The target is a DUF2272 domain-containing protein from Hyphomicrobiales.

Target sequence: MKANIFAARVVLALALSHSPLAAEPAYDMGILRAMVNDLDHHDPYMRLNGAVAACLAGEGDQYLTTSWFEDHGWKPRVDADMGIVEMRKPGADNMFAWVAEDGSSCRVWSEEIGTAAVKTLLKDLMLAARIRAEKSTGENGCSGLTLVAGNVGYSVEITSSGNDPVCNAADNSAVHFIRAEG

Starting minibinder sequence: MLSEEDAKEYAAVIKEQVEENISNLKQIVVPEEYFPLVKKFLSEEFSLPLVNFIMEPLKETYERSK

A model of the two together, with the target as the first chain:
């Protein structure tokens, strides 16, 4: 096989593409918007990526955030007592999102994807969309991040799902994007 | 027979561009026969959504190049 010739040409082309004159990496909303399309996916890992991307692409605006979900067939249910809009995709009941009506938070729940996979998914999303993130520790001692997406700062908490969350679970999770300064 | 070392080189170059600027993936030509091995090696370091996001431009670039 002539793969070594192609590998050498690929490396050369990439070296030229690494121009030091390129602007510093900047937040890329286009990447987030492209990944929002994963909200349509039947695979739960893909769909979770879409939901997380939608939370970030909403940039703290409840209407924009819920519009990303609705454009991909997720249905809203307003809970005025809790101050949230619950987003669910018909036929995919093991995952949903809570979007605060005041834009203060976006939380994605999965009853089938564990916390370690969510952490990897977030790392990769931050890498692809050029979002700078710093590791943090939440109030409960659980792993988290602080980040800025566009002009909106977030504390991100990763836990198990349910009413009594713990920091690690093999097959369930919740990702909670909490707007800084609210 | 496909070379795993060549597939690892393709994957390493792709990972470097994802870390530098993912838009540069449109410039990388990977022969179609390497796609399964490249996807395997990328999956060792990246999540399924990112791997799939990477593979789409690779397939498009290959189709344009042939």
């Amino acid at each position: 096989m002539k793969a070594n010739i192609f590998a050498a040409r690929v490396v050369l082309a990439l070296a030229l593409s690494h121009s030091p004159l390129a602007a510093e990496p900047a937040y890329d909303m286009g990447i987030l918007r492209a990944m929002v399309n994963d909200l349509d996916h039947h695979d739960p890992y893909m769909r979770l990526n879409g939901a997380v991307a939608a939370c970030l692409a909403g940039e703290g605006d409840q209407y924009l955030t819920t519009s990303w979900f609705e454009d991909h067939g997720w249905k809203p249910r307003v809970d005025a007592d809790m101050g949230i809009v619950e987003m669910r995709k018909p036929g995919a009941d093991n995952m949903f999102a809570w979007v605060a009506e005041d834009g203060s938070s976006c939380r994605v729940w999965s009853e089938e994807i564990g916390t370690a996979a969510v952490k990897t998914l977030l790392k990769d999303l931050m890498l692809a969309a050029r979002i700078r993130a710093e590791k943090s520790t939440g109030e409960n001692g659980c792993s988290g991040l602080t980040l800025v997406a566009g002009n909106v700062g977030y504390s991100v908490e990763i836990t198990s799902s349910g009413n009594d969350p713990v920091c690690n679970a093999a097959d369930n999770s919740a990702v909670h994007f909490i707007r800084a300064e609210g | 027979m496909l070379s795993e070392e060549d597939a690892k080189e393709y994957a390493a170059v792709i990972k470097e561009q994802v870390e530098e600027n993912i838009s540069n993936l449109k410039q990388i030509v990977v022969p179609e026969e390497y796609f399964p091995l490249v996807k395997k090696f990328l999956s060792e370091e990246f999540s399924l959504p990112l791997v799939n996001f990477i593979m789409e431009p690779l397939k498009e670039t290959y189709e344009r190049s042939k």

Every structure, and every gain, loss or tie in binding described here, is computed rather than measured.

## Round 1: V29A

Suppose V29A were introduced into the starting binder. What would happen to its binding?

Result: Little change is predicted. Neither valine nor the smaller alanine touches the target steadily from this loop position. The starting design stays the best so far.

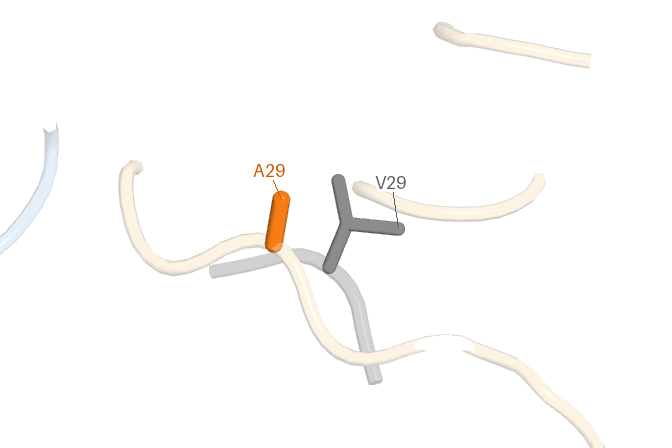
Binder mutation V29A, with the old side chain gray and the new one orange; target residues, blue in these close-ups, are too distant to appear here. The close-ups each come from a single predicted structure, whose polar contacts are dashed; a bond that most other predictions lack is treated as absent in the text.

## Round 2: E33W+P49Y

What would you expect E33W+P49Y to do to the strength of binding?

Result: It is predicted to weaken it greatly, leaving no reliable bound arrangement. In the binder, E33 in helix 3 has no lasting target contact, while P49 in helix 4 rests against target M46 and N49. Crowding by tyrosine is a plausible cause, though the mutations are not separated. Both are dropped.

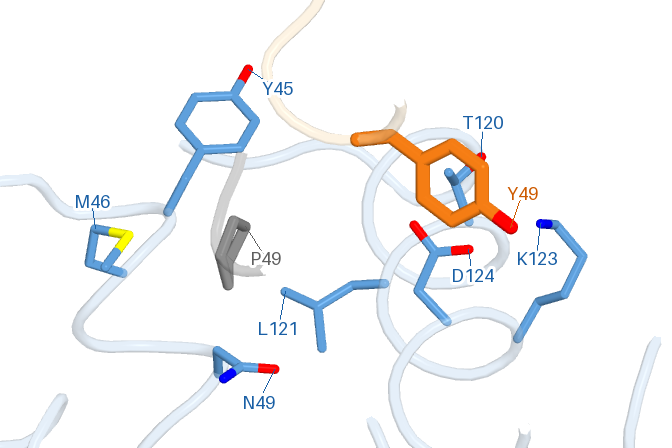
P49Y, overlaid on the earlier pose, near target Y45, M46, N49 and L121.

## Round 3: L2V+F53L

Does L2V+F53L make this a better or a worse binder?

Result: A better binder, by prediction. Loop position 2 makes no steady contact either way. In helix 4, F53 lies against target I31 and M35, whereas leucine keeps only I31. Meanwhile, binder L48 gains target Y45, and binder P49 gains target Y45 and L121. The smaller side chain may let the helix settle closer, although neither mutation is tested alone. The pair is carried forward as the best design so far.

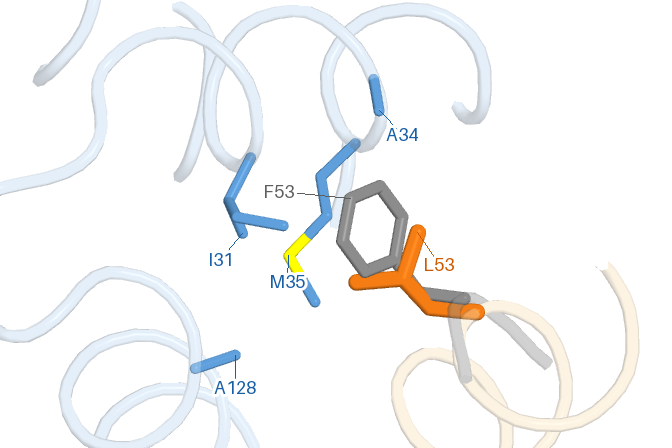
F53L beside target I31, A34, M35 and A128.

## Round 4: F46L

How is F46L predicted to affect complex formation?

Result: Complex formation is predicted to be disfavoured relative to the best design so far. The binder's loop residue F46 leans on target L127, but leucine only grazes target D124. It probably lacks the ring's reach and broad nonpolar face. F46 stays.

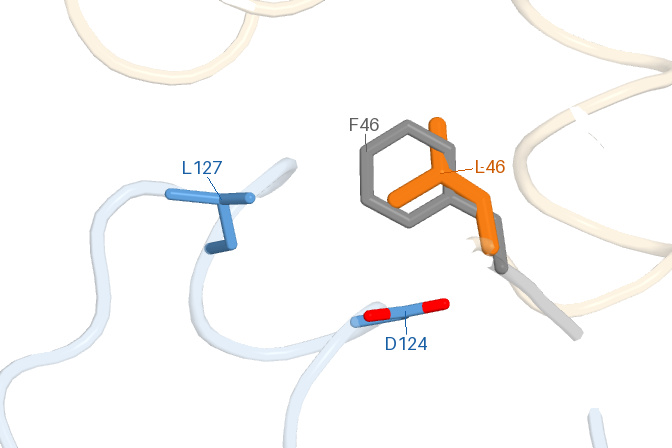
F46L beside target D124 and L127.

## Round 5: N21F+P49Y

What is N21F+P49Y likely to do to binding?

Result: It is expected to diminish it sharply, with no dependable pose. Binder N21, in a loop, only brushes target P25, whereas binder P49 now nestles among target Y45, M46, N49 and L121. The tyrosine shared with round 2 is the likelier cause. Neither mutation is kept.

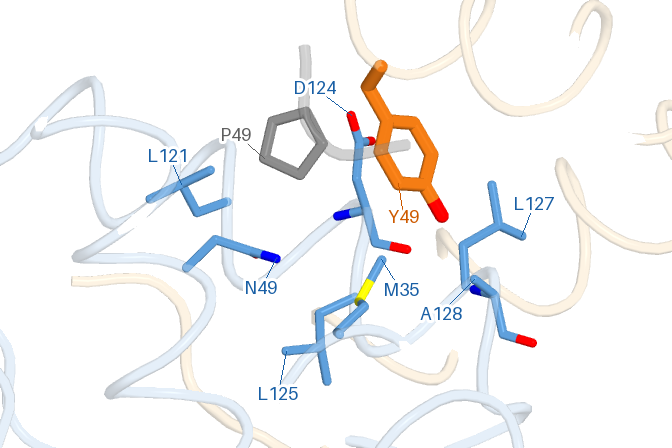
P49Y, overlaid on the earlier pose, near target M35, N49, L121 and D124.

## Round 6: Q27L+S47R

If we swap in Q27L+S47R, does the binder hold onto the target any differently?

Result: Yes, its predicted hold is far weaker, and it cannot be placed with confidence. Binder Q27 in helix 2 has no steady partner. The binder's loop residue S47 touches target Y45 and D124, hydrogen-bonding to D124 through both backbone and side chain. Arginine could pair with aspartate in principle, but may be too long for this close arrangement. Its share of the loss is uncertain, and both mutations are discarded.

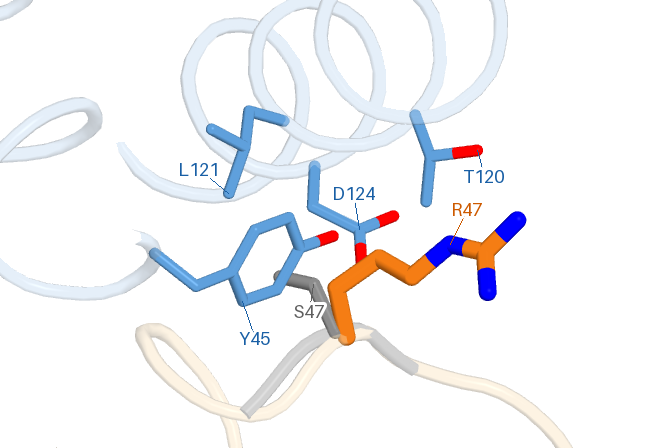
S47R, overlaid on the earlier pose, near target Y45, T120, L121 and D124.

## Round 7: Q27I+L48I

Suppose the binder carried Q27I+L48I. What would happen to its binding?

Result: It is predicted to weaken severely, with no credible docked structure. Binder L48 in helix 4 lies against target Y45 and M46, while binder Q27 has no steady contact. Isoleucine branches nearer the backbone than leucine and may fit position 48 poorly, but an effect at position 27 cannot be excluded. The pair is set aside.

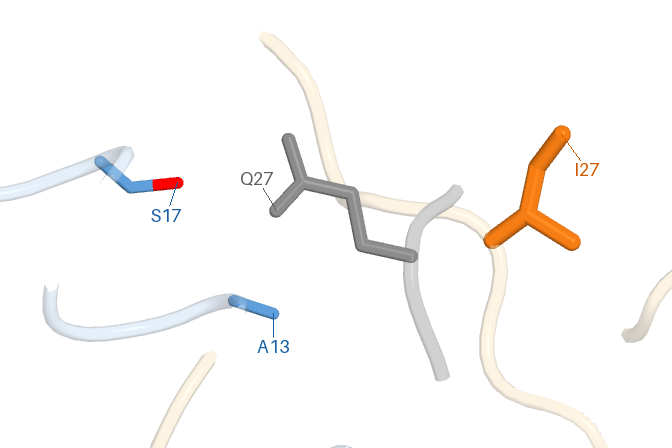
Q27I, overlaid on the earlier pose, near target A13 and S17.

## Round 8: E44K

What, if anything, would you expect E44K to do to binding strength?

Result: Essentially nothing is predicted. This charge reversal in helix 3 makes no stable target contact before or after. Elsewhere, binder F46 picks up target D124, and binder E19 loses a backbone hydrogen bond to target R130. E44 is retained.

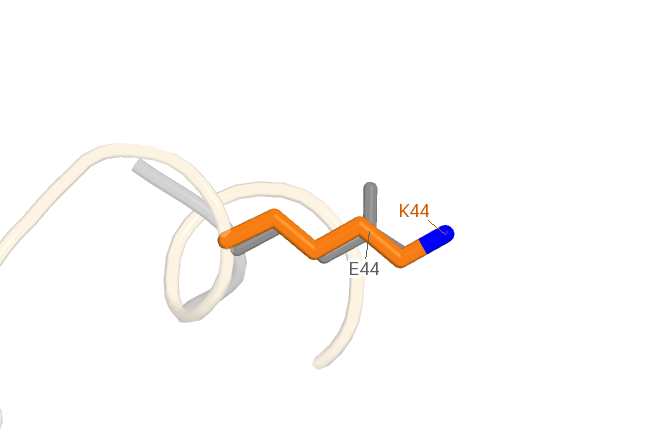
E44K, with no target residue close enough to draw.

## Round 9: P49F

Would P49F give a better or a worse binder?

Result: A much worse binder is predicted, with no trustworthy pose. Here the replacement of binder P49 stands alone, and is enough to cause the loss. The site formed by target Y45, M46, N49 and L121 seems to suit a compact ring, and proline may also help shape the start of helix 4. P49 stays.

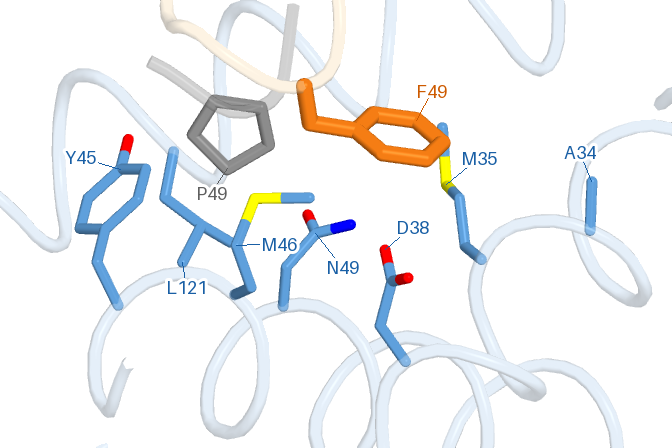
P49F among target M35, D38, Y45, M46, N49 and L121.

## Round 10: V29L

What is the predicted effect of V29L on complex formation?

Result: It is predicted to leave complex formation unaffected. Like valine and alanine, leucine finds no lasting target partner from this binder loop, which suggests size matters little here. V29 remains.

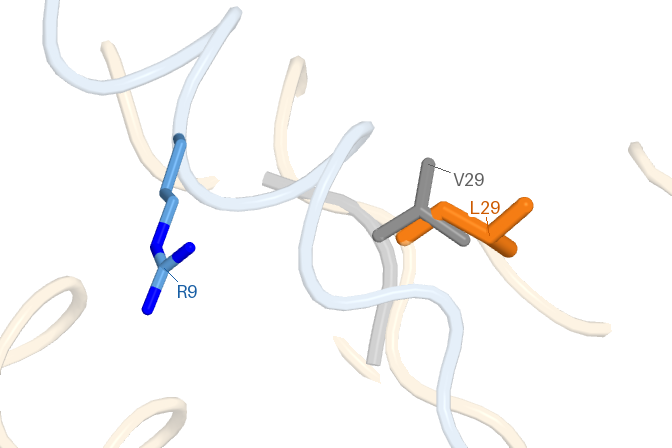
V29L near target R9.

## Round 11: F46Y

What is F46Y likely to do to binding?

Result: Likely nothing, according to the prediction. Tyrosine rests on target L127 just as phenylalanine does. Given the loss with leucine, an aromatic ring appears useful in this binder loop, while the hydroxyl adds no evident benefit. F46 is kept.

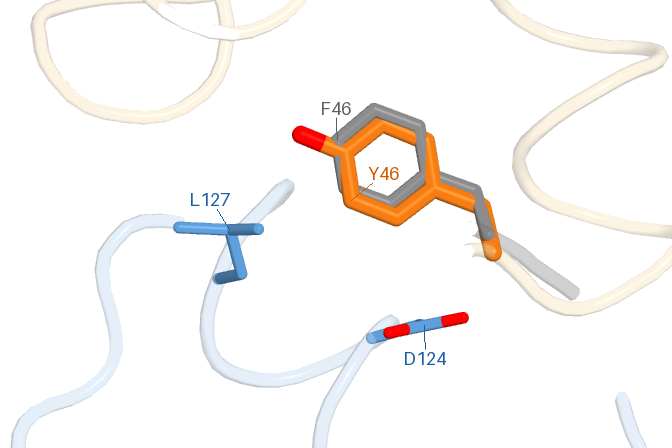
F46Y beside target D124 and L127.

## Round 12: E20S

With E20S swapped in, does the binder hold on any differently?

Result: Not really; the modelled hold is much as before. Binder E20 in helix 1 only skims target R130, and serine skims target P25 and R130. The negative charge apparently contributes little despite the nearby arginine. The mutation is not adopted.

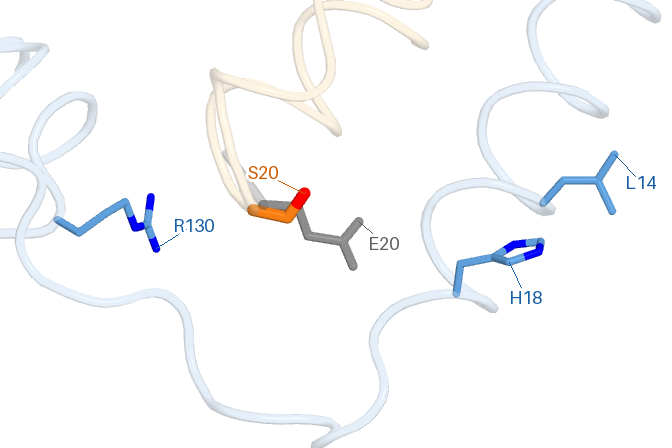
E20S near target L14, H18 and R130.

## Round 13: E20L+Q27D

Suppose E20L+Q27D were introduced. What would happen to binding?

Result: Hardly any change is predicted. Binder L20 replaces a glancing contact with a backbone hydrogen bond to target R130, which needs no particular side chain. Binder D27, like glutamine, has no steady contact. The best design so far is unchanged.

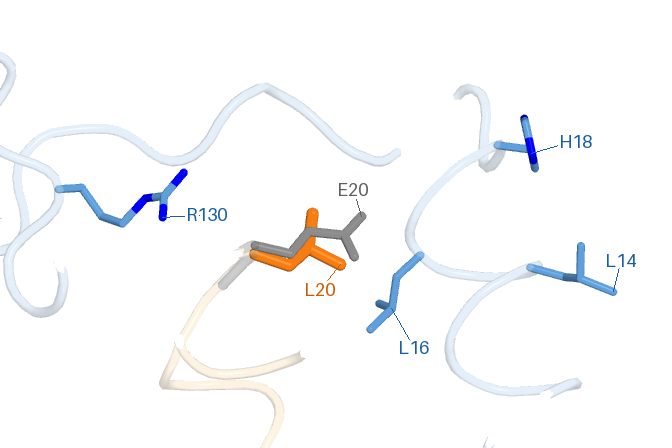
E20L near target L14, L16, H18 and R130.

## Round 14: P57I

What would you expect P57I to do to the strength of binding?

Result: It is predicted to strengthen it, although neither residue steadily touches the target. Binder N21 gains target R130, but binder E19 loses target L127 and R130, and binder F46 loses target L127. These contacts do not explain the gain. Removing a proline from within helix 4 may make that helix more regular. P57I joins L2V+F53L in the best design so far.

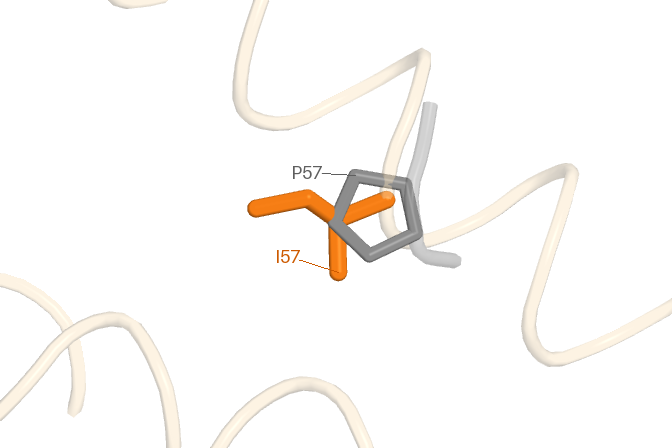
P57I, with no target residue close enough to draw.

## Round 15: I22L

Does I22L turn this into a better or a worse binder?

Result: A worse binder is predicted. Binder I22 in helix 2 touches both target I31 and A128, while leucine reaches only I31. A new hydrogen bond from binder N21 to target E24 does not compensate. Isoleucine's branching seems to match this nonpolar patch better, and I22 stays.

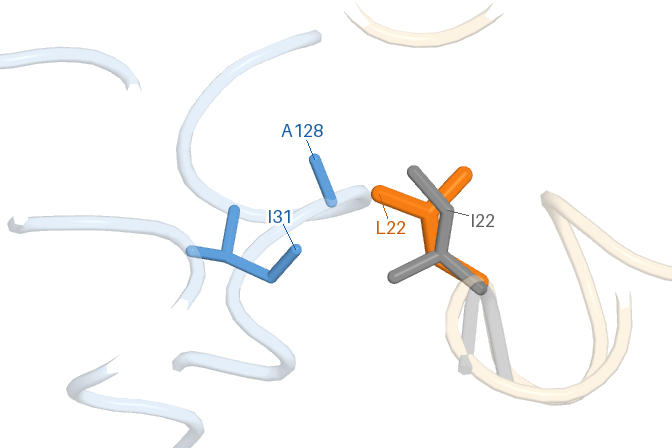
I22L beside target I31 and A128.

## Round 16: D6Q

What outcome is predicted for complex formation with D6Q?

Result: It is predicted to be about as favourable, though the pose shifts. Binder D6 in helix 1 touches target I5 and forms a salt bridge with target K2; neutral glutamine keeps neither. Binder E9, V13 and Q17 also lose target I5, R9 and L12, respectively. The tie suggests these contacts contribute little. D6 is retained.

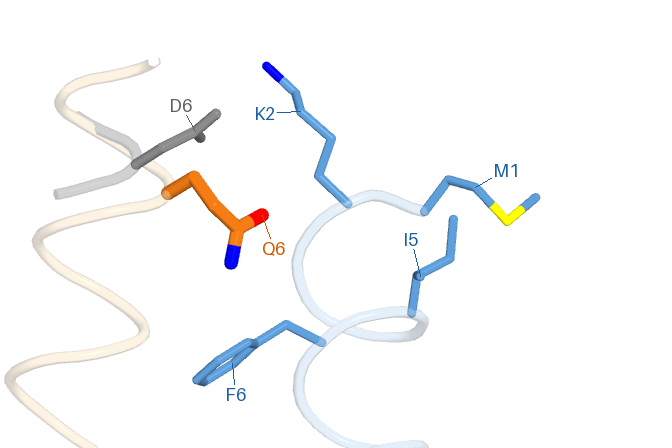
D6Q near target M1, K2, I5 and F6.

## Round 17: P49E+L50V

What is P49E+L50V likely to do to binding?

Result: It is expected to diminish it drastically, leaving no convincing pose. In helix 4, binder P49 sits among target Y45, M46, N49 and L121, and binder L50 lies against target D124. Glutamate brings length and charge to a largely nonpolar site, and valine is shorter and less suited to helices than leucine. Either could contribute, and neither is kept.

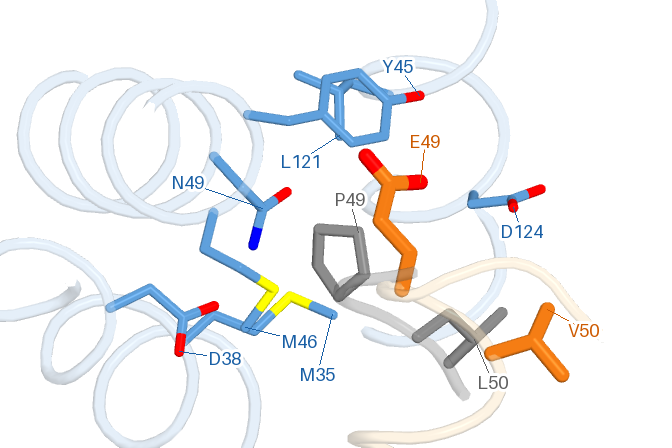
P49E+L50V, overlaid on the earlier pose, near target Y45, M46, N49, L121 and D124.

## Round 18: S23N+N24M

If we swap in S23N+N24M, does the binder hold on any differently?

Result: Not really; the predicted hold is comparable. In helix 2, binder N23 turns a faint contact with target D28 into a hydrogen bond. Binder M24 brushes target A15 and S19 instead of L16, and binder I28 loses target L12. These small changes may offset one another, and the pair is not carried forward.

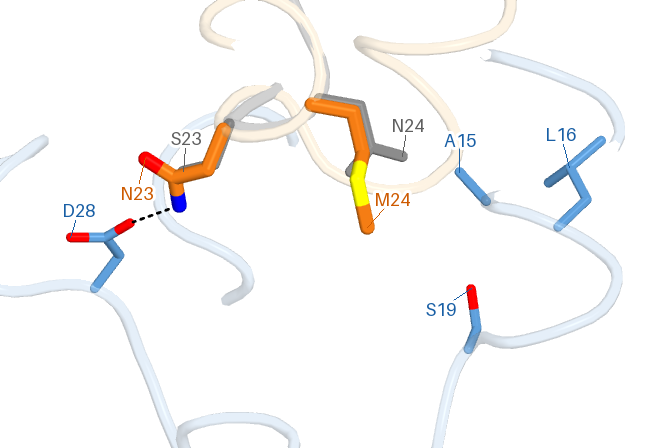
S23N+N24M near target A15, L16, S19 and D28.

## The best design overall

The best design carries L2V+F53L+P57I. It is predicted to bind far better than the starting design, with a confidently modelled interface.

Final sequence: MVSEEDAKEYAAVIKEQVEENISNLKQIVVPEEYFPLVKKFLSEEFSLPLVNLIMEILKETYERSK

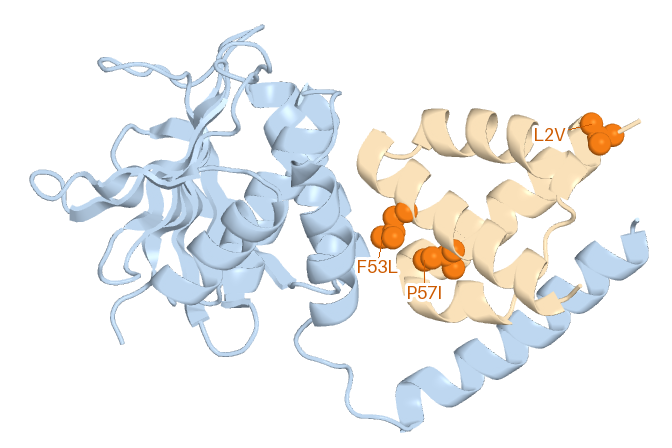
The whole final complex, with the target pale blue, the binder pale orange and the side chains that differ from the start as orange spheres.

## What does this target want from a binder?

The predictions favour an interface centred on binder positions 47 to 53. A small hydrogen-bonding serine at 47 meets target D124, leucine at 48 covers target Y45 and M46, and compact proline at 49 fits among those two and target N49 and L121. Binder L50 and N52 rest on target D124 and M46, respectively, and binder L53 reaches both target I31 and M35 in the final model. Only P49 is shown to matter by a mutation made alone.

Beyond that stretch, the predictions favour isoleucine at binder position 22, against target I31 and A128, and isoleucine over proline at 57. An aromatic ring is preferred at 46, though that comparison predates P57I. Binder positions 6, 20, 29 and 44 tolerate the changes tried.

The predictions argue most strongly against bulk at binder position 49, and also against leucine at 22 or 46. Glutamate at 49, arginine at 47, isoleucine at 48 and valine at 50 warrant caution, since each appears only in a pair with a large predicted loss.